How can a small helical protein grip a surface that is part greasy and part charged? This site on GrpE, a bacterial co-chaperone from Pseudomonadota, sets exposed methionine, phenylalanine and isoleucine side chains beside acidic and basic ones that are costly to strip of water.

Target sequence: MTEEQKVSPEQAQPEAIVEETVVAEEKSEVEVLAEENADLKNKYLKSMAEIENLRKRHKKEIDDTNKYAASKFAKEMLAVQDNMLRALEALEKAETEDEHLKATLEGVKMVSTQLENAFTQVGIEKIKSLGEQLNPELHQAMAQIDSEGKESGEIIEEFQAGYTIHGRVLRPSMVVVAK

Starting binder, 71 residues: MSELDRQYEPRRDALRQWFAARVGGPEGRRKAEELIALLEEARRRGDPELEERFQELVRIYVEERLRREAR

Modelled complex:
């Protein structure tokens, strides 16, 4: 097919040596090729734009997958943290004098703190509840009770802590609000 | 105990956790289950009187805890 290429040397102009008729055909042929070139260039630019749009969409999908891949696991770990905090609070109320139990309690406190630090590092944050106004996107009221000195809708007790992951609610806080 | 019930009923979990932490022991479990049963019946029957009783019991227990903590 390409036989020959000539690579040659280059400067040999093919067939364009015959002037009058060839010039007219070359001019018309040049116009056809110029239109095809422009069309191909336009298609190329469109394809490059589509590739860039696809790349942006792919990156966003990967980022979202990475952000929320751990959501199921994180929800289960919330129960672990809840139970650890509950046990710590109960043990502190017992006010034990046993030095071995006190040391164990401090060790469990350290584990609970480490777990919360790990949550923070992966974008899990505790929802602010006590003293705040009820926000239905973040909190779920279990009851409304009369409370002097509190604004209607103010959170006066937190039954269970809520958490977000990268700004998305993993679990709302379960709270009691003032009427 | 059904795992599906626990996963879909965060209010039950919150009641159990709060009473386990604030009251403790068998008494805490009993109070939590009492409120859970009342909540479920109030929601199932749509009875506003049962819902009102749930709210009143929550108020009583929250106020008892606040008074105890203030001492």
């Amino acid at each position: 097919m390409t036989e020959e290429q000539k690579v040659s040397p280059e400067q040999a102009q093919p067939e364009a040596i015959v002037e009058e008729t060839v010039v007219a055909e070359e001019k018309s042929e040049v116009e056809v090729l110029a239109e095809e070139n422009a069309d191909l260039k336009n298609k190329y630019l469109k394809s490059m734009a589509e590739i860039e749009n696809l790349r942006k969409r792919h990156k966003k999908e990967i980022d979202d997958t990475n952000k929320y891949a751990a959501s199921k696991f994180a929800k289960e770990m919330l129960a672990v943290q809840d139970n650890m905090l509950r046990a710590l609070e109960a043990l502190e109320k017992a006010e034990t004098e046993d030095e071995h139990l006190k040391a164990t309690l401090e060790g469990v406190k350290m584990v609970s703190t480490q777990l919360e630090n790990a949550f923070t590092q992966v974008g899990i944050e505790k929802i602010k509840s006590l003293g705040e106004q009820l926000n239905p996107e973040l909190h779920q009221a279990m009851a409304q009770i009369d409370s002097e000195g509190k604004e209607s809708g103010e959170i006066i007790e937190e039954f269970q802590a809520g958490y977000t992951i990268h700004g998305r609610v993993l679990r709302p806080s379960m709270v009691v609000v003032a009427k | 105990m059904s795992e599906l019930d626990r996963q879909y009923e965060p209010r039950r979990d919150a009641l159990r956790q709060w009473f386990a932490a604030r009251v403790g022991g068998p008494e805490g479990r009993r109070k939590a289950e009492e409120l859970i049963a009342l909540l479920e019946e109030a929601r199932r029957r749509g009875d506003p009187e049962l819902e009102e009783r749930f709210q009143e019991l929550v108020r009583i227990y929250v106020e008892e805890r606040l008074r105890r903590e203030a001492r």

All structures and binding outcomes here come from computation, not measurement. Each variant is built on and compared with the parent, the best design so far. Positions up to 71 are the binder's; all higher numbers are the target's.

Q: Binder L66, in helix 3, only grazes target E157. Is L to R at position 66 predicted to weaken binding?

A: No, predicted binding is stronger, and this variant becomes the parent. R66 makes no steady contact, though a positive charge may suit the acidic strand nearby.

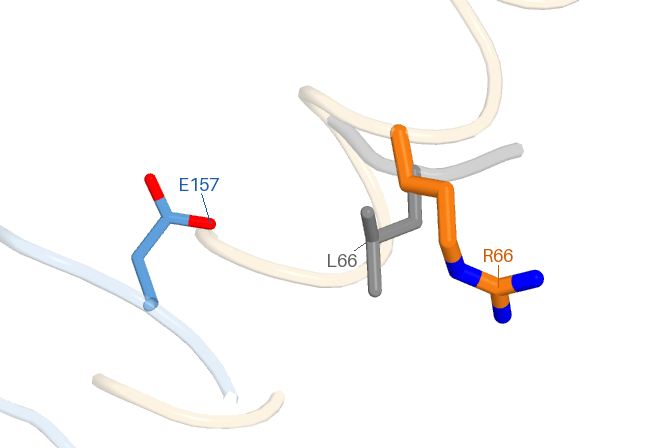
L to R at position 66 near target E157, with the old side chain gray, the new one orange and target residues blue. The close-ups each come from a single predicted structure, whose polar contacts are dashed; a bond that most other predictions lack is treated as absent in the text.

Q: In helix 1, R11 touches target M142 and M174 and hydrogen-bonds to the M142 backbone, while A20 brushes R86. In helix 3, Q55 meets A143 and R59 meets I145. Following R to Y at position 11, A to Q at 20, Q to I at 55 and R to M at 59, how does predicted binding compare?

A: It is far worse, and the parent stays. No reliable complex emerges, and no single substitution can be blamed.

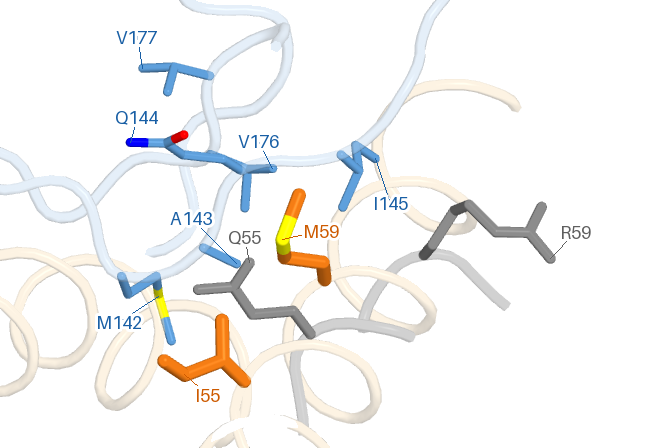
Q to I at 55 and R to M at 59, drawn on the parent's pose near target A143 and I145.

Q: True or false: R to M at position 11, facing those two target methionines, would boost predicted affinity.

A: False; it stays about level, so R11 remains. M11 touches both methionines without the hydrogen bond, suggesting that a long, flexible chain matters more here than charge.

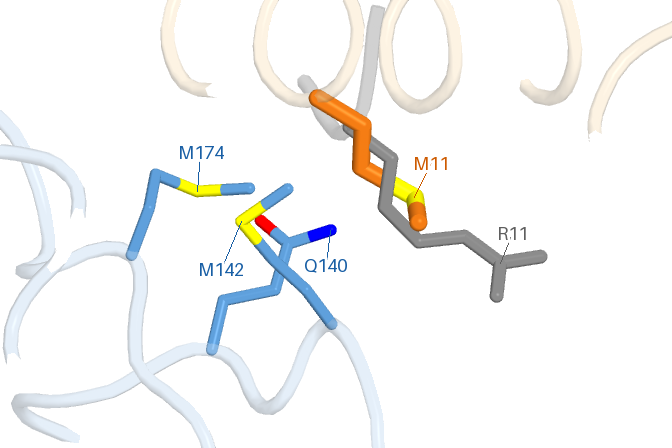
R to M at 11, with target Q140, M142 and M174.

Q: Binder L15 rests on target M142 and F159, Q55 on A143, and V62 on I145 and F159. With L to A at position 15, Q to K at 55 and V to A at 62, is the variant predicted to bind less well?

A: Yes, far less well, and it is dropped. Its placement is uncertain. Shortening two hydrophobic side chains may hollow out the interface, but the lysine could also contribute.

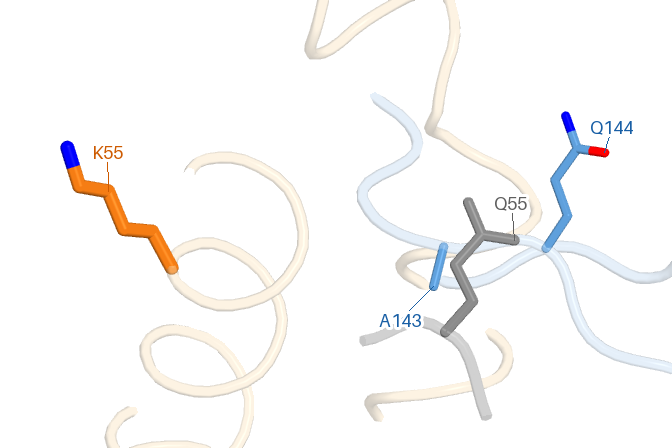
Q to K at 55, drawn on the parent's pose near target A143 and Q144.

Q: Binder Q17 touches target D82 and hydrogen-bonds to Q160, A21 touches R86, and R59 lies along I145. Explain what Q to E at position 17, A to E at 21 and R to K at 59 do to predicted binding.

A: They greatly impair it and are discarded. No dependable pose is found; the new acids may be repelled by target D82 and E89.

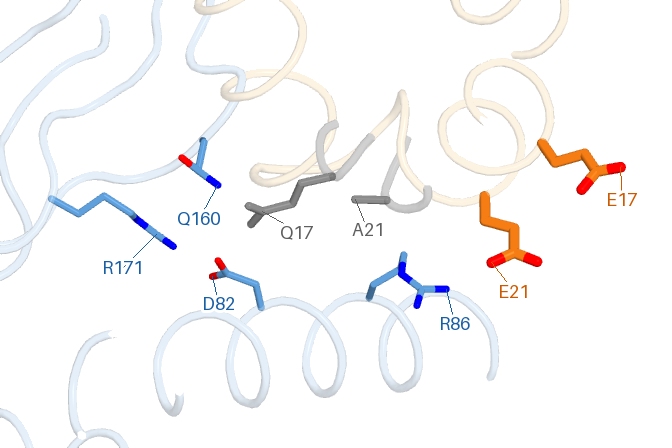
Q to E at 17 and A to E at 21, drawn on the parent's pose near target D82, R86 and Q160.

Q: Binder A14 contacts target M142 and M174, L15 contacts M142 and F159, and V58 contacts A143. Do A to K at position 14, L to F at 15 and V to I at 58 make a weaker predicted binder?

A: Yes, much weaker, so the parent stands. The model cannot place this variant confidently. All three side chains grow, which may crowd a snug patch.

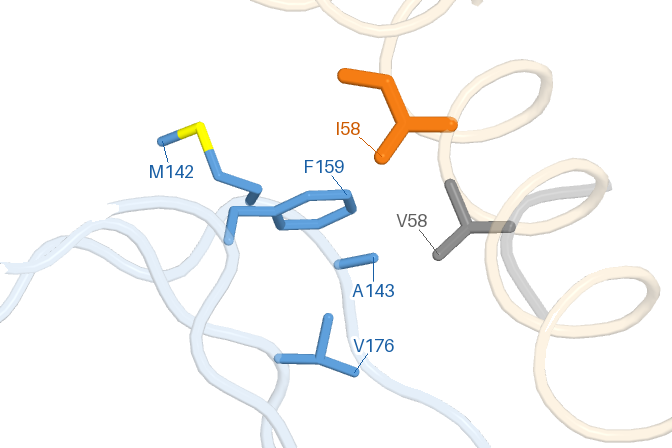
V to I at 58, with target M142, A143 and F159.

Q: Binder Q55 leans on target A143. Following Q to A at position 55, how does modelled binding compare?

A: It is far worse, with no trustworthy pose, and Q55 stays. Alanine may be too short here, though one modest contact hardly explains so large a loss.

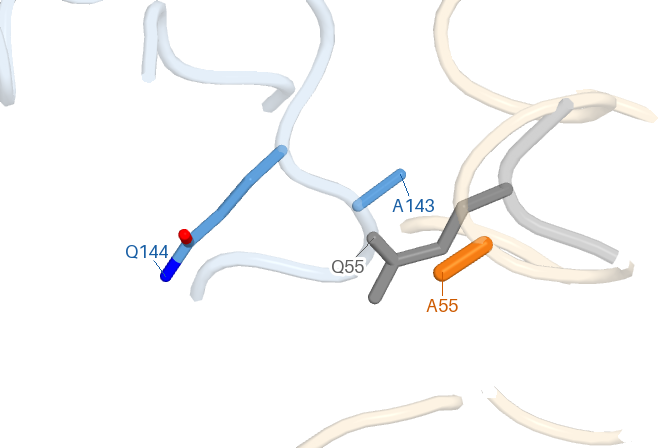
Q to A at 55, drawn on the parent's pose near target A143 and Q144.

Q: Binder P10, in helix 1, touches target M174. True or false: P to N at position 10 would boost predicted affinity.

A: True, and this is the new parent. N10 keeps that contact and hydrogen-bonds to target Q140. Binder Q7 also engages Q140 and R66 forms a salt bridge with E157, while W18 stops resting against E157. The new polar bonds may help, as may freeing the helix of proline.

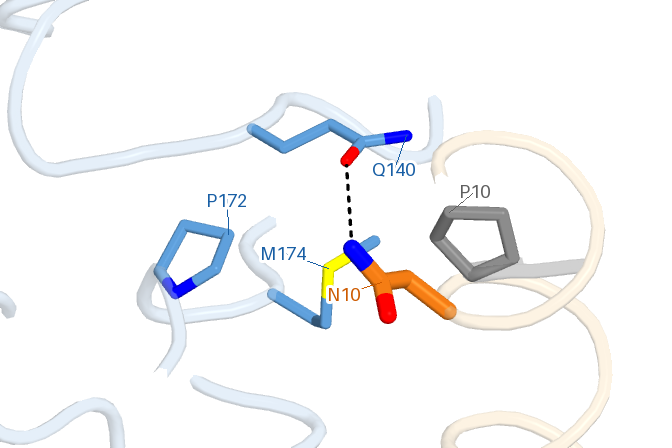
P to N at 10, with target Q140, P172 and M174.

Q: Binder A20 has no steady partner, A21 touches target R86, and R22 pairs with E89 but sits near the positive R86 and K93. With A to G at position 20, A to R at 21 and R to K at 22, is binding predicted to suffer?

A: No, it improves, and all three carry forward. G20 skims R86. R21 lies against L85 and R86 and hydrogen-bonds to the F159 backbone; both R21 and K22 form salt bridges with E89 and backbone hydrogen bonds to K93. Binder Q17 trades its bond to Q160 for one to N83, and R11 loses its backbone bond. Better charge pairing is plausible, but the credit cannot be divided.

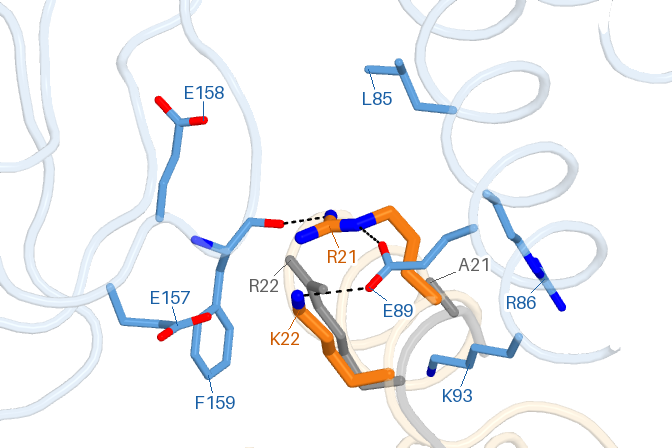
A to R at 21 and R to K at 22, with target R86, E89, K93 and F159.

Q: Binder L15 covers target M142 and F159. Explain what L to K at position 15 does to predicted binding.

A: It severely impairs it, leaving no credible pose, so L15 stays. Burying a charge against two nonpolar side chains is probably too costly.

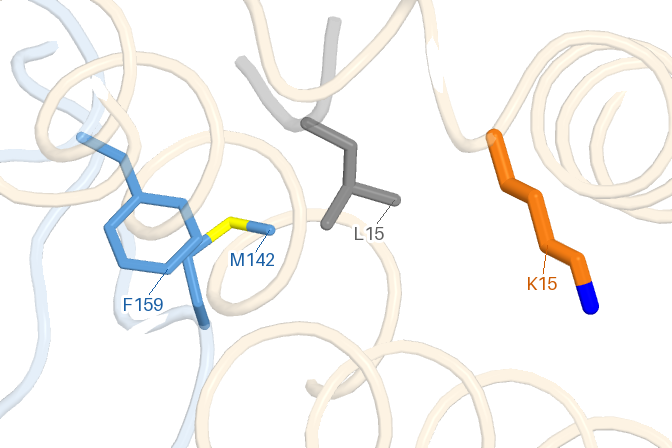
L to K at 15, drawn on the parent's pose near target M142 and F159.

Q: Binder Q7 touches target Q140, Q17 meets D82, N83 and Q160, and R65 sits near the like-charged K93. Do Q to M at position 7, Q to L at 17 and R to Y at 65 weaken predicted binding?

A: No, it is roughly equivalent, and the parent is kept. M7 preserves the backbone hydrogen bond to Q140, which needs no particular side chain. L17 touches D82, R86 and Q160, and Y65 just reaches E157. Small losses at binder W18, R21 and K22 may offset any gain.

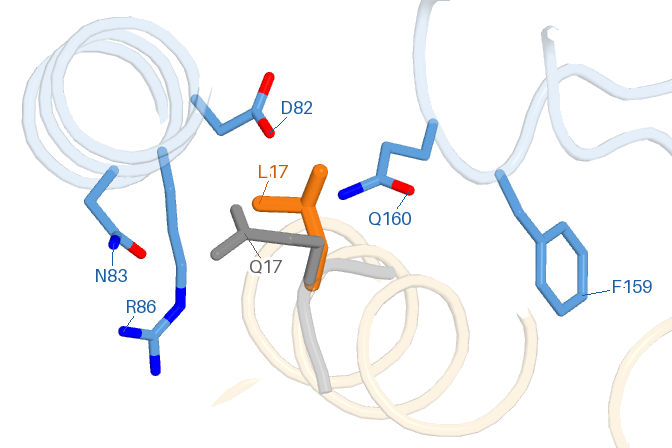
Q to L at 17, with target D82, R86 and Q160.

Q: Binder Q17 hydrogen-bonds to target N83. Following Q to L at position 17 alone, how does predicted binding compare?

A: It is comparable, and the parent is unchanged. L17 still touches D82 and Q160. The bond to N83 and that from R21 to the F159 backbone both vanish, so they seem dispensable.

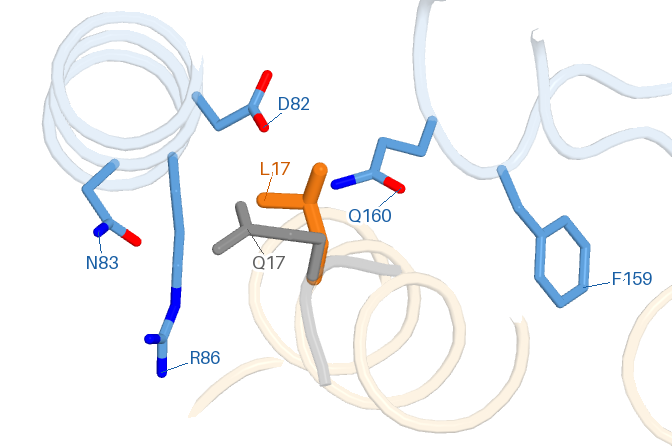
Q to L at 17, with target D82, N83 and Q160.

Q: Binder D13 grazes target Q160, Q17 bonds to N83, R21 pairs with E89, and R65 neighbors K93. True or false: D to F at position 13, Q to L at 17, R to I at 21 and R to F at 65 would boost predicted affinity.

A: False; it falls, and the variant is set aside. F13 meets D82, N83 and Q160, L17 meets D82 and R86, and F65 finds no steady partner. I21 touches E89 but cannot form the salt bridge, and binder Q7 and N10 release Q140. These lost polar contacts may outweigh the added packing.

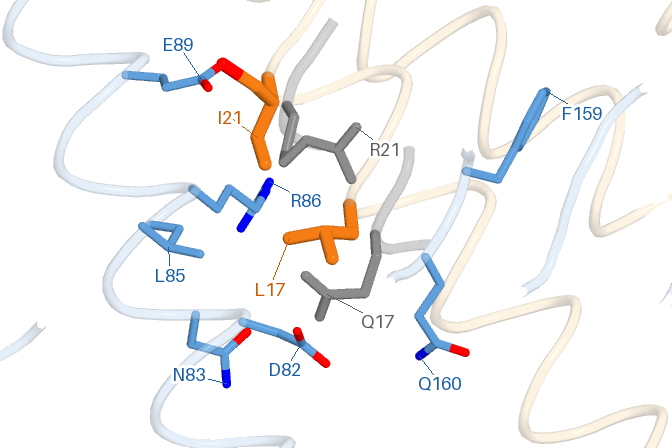
R to I at 21 and Q to L at 17, with target D82, R86 and E89.

Q: Binder Q7 touches target Q140, Q17 meets D82, N83 and Q160, Q55 meets A143, and Y61 in helix 3 has no steady partner. With Q to M at position 7, Q to L at 17, Q to R at 55 and Y to N at 61, is the variant predicted to bind less well?

A: No, it binds better in the model and becomes the parent. M7 holds Q140, L17 adds R86, R55 brushes M142 and A143, and N61 stays clear. Binder A14 gains F159 as L15 loses it, and K22 leaves E89. The first two substitutions brought no gain earlier, pointing toward 55 or 61, but the contacts offer no clear explanation.

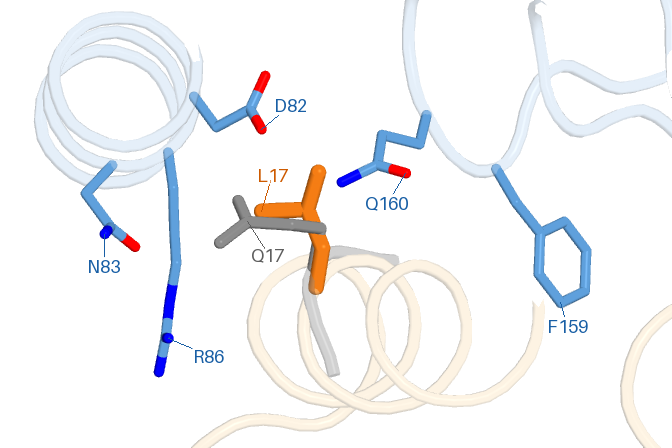
Q to L at 17, with target D82, R86 and Q160.

Q: Binder V58 sits against target A143 and F159. Explain what V to F at position 58 does to predicted binding.

A: It sharply impairs it, so V58 stays. F58 adds a contact with M142, but binder M7 packs less against Q140 and N10 loses P172 and M174. The bulky ring may pry that end of helix 1 away.

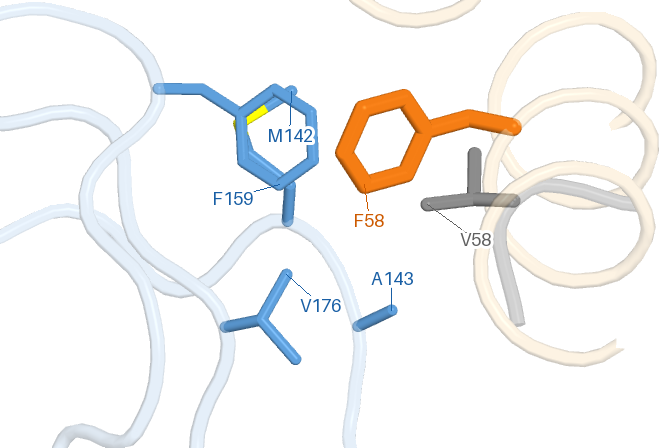
V to F at 58, with target M142, A143 and F159.

Q: Binder E63, in helix 3, touches target I145. Does E to R at position 63 make a weaker predicted binder?

A: No, just an equivalent one, and E63 remains. R63 also touches I145, suggesting that the side chain's carbon stem matters more than its charge.

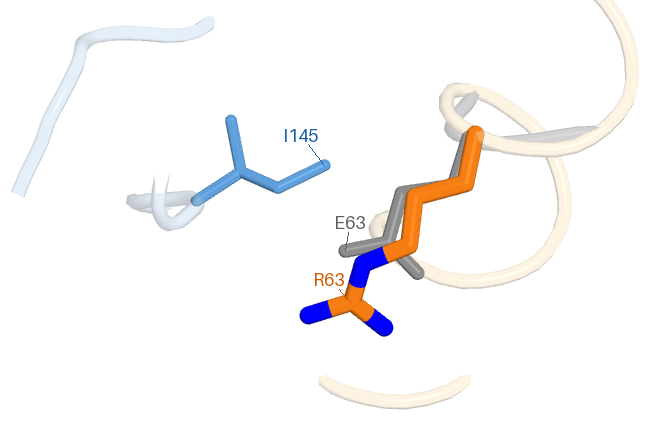
E to R at 63, with target I145.

Q: Binder A14 nestles among target M142, F159, Q160 and M174, L15 touches M142, and V62 touches F159. Following A to V at position 14, L to M at 15 and V to A at 62, how does predicted binding compare?

A: It is far worse, with no convincing pose, and the parent stays. All three remain nonpolar, so shape probably matters, though the culprit is not isolated.

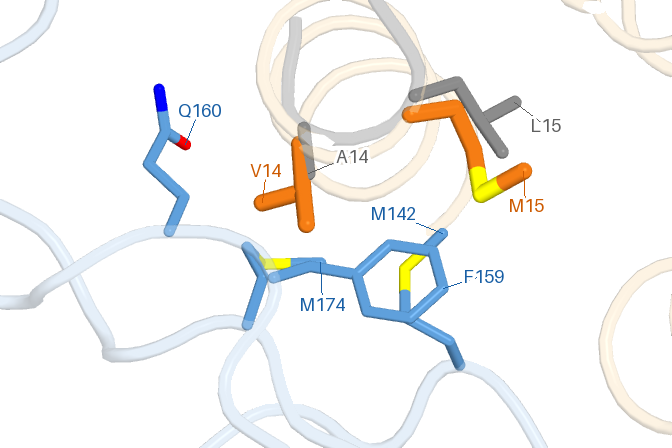
A to V at 14 and L to M at 15, drawn on the parent's pose near target M142, F159 and M174.

The best design overall is the parent that introduced M7, L17, R55 and N61, and it also carries N10, G20, R21, K22 and R66. Its interface is modelled with confidence, and it is predicted to bind far better than the start.

Final sequence: MSELDRMYENRRDALRLWFGRKVGGPEGRRKAEELIALLEEARRRGDPELEERFRELVRINVEERRRREAR

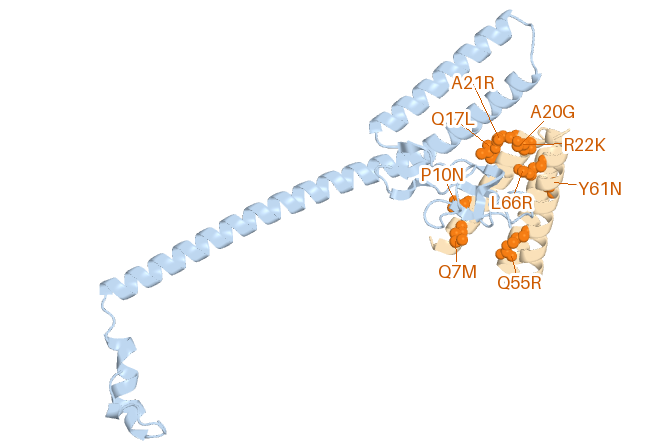
The final complex, with the target pale blue, the binder pale orange and side chains that differ from the start as orange spheres.

The predictions favor a closely fitted nonpolar center: binder A14, L15, W18, V58 and V62 over target M142, A143, F159 and M174. They disfavor a charge at 15, an aromatic ring at 58 and alanine at 55, and every combination that reshaped 14, 15 or 62 fared badly.

Around that center, they favor asparagine over proline at 10, arginine at 21 facing target E89, and arginine at 66 facing E157, which W18 also hydrogen-bonds. Positions 11 and 63 accept long side chains of differing charge, and 17 takes glutamine or leucine. Adding acids at 17 and 21, or swapping the rim's charges wholesale for greasy groups, appears best avoided, though both were tried only in combinations.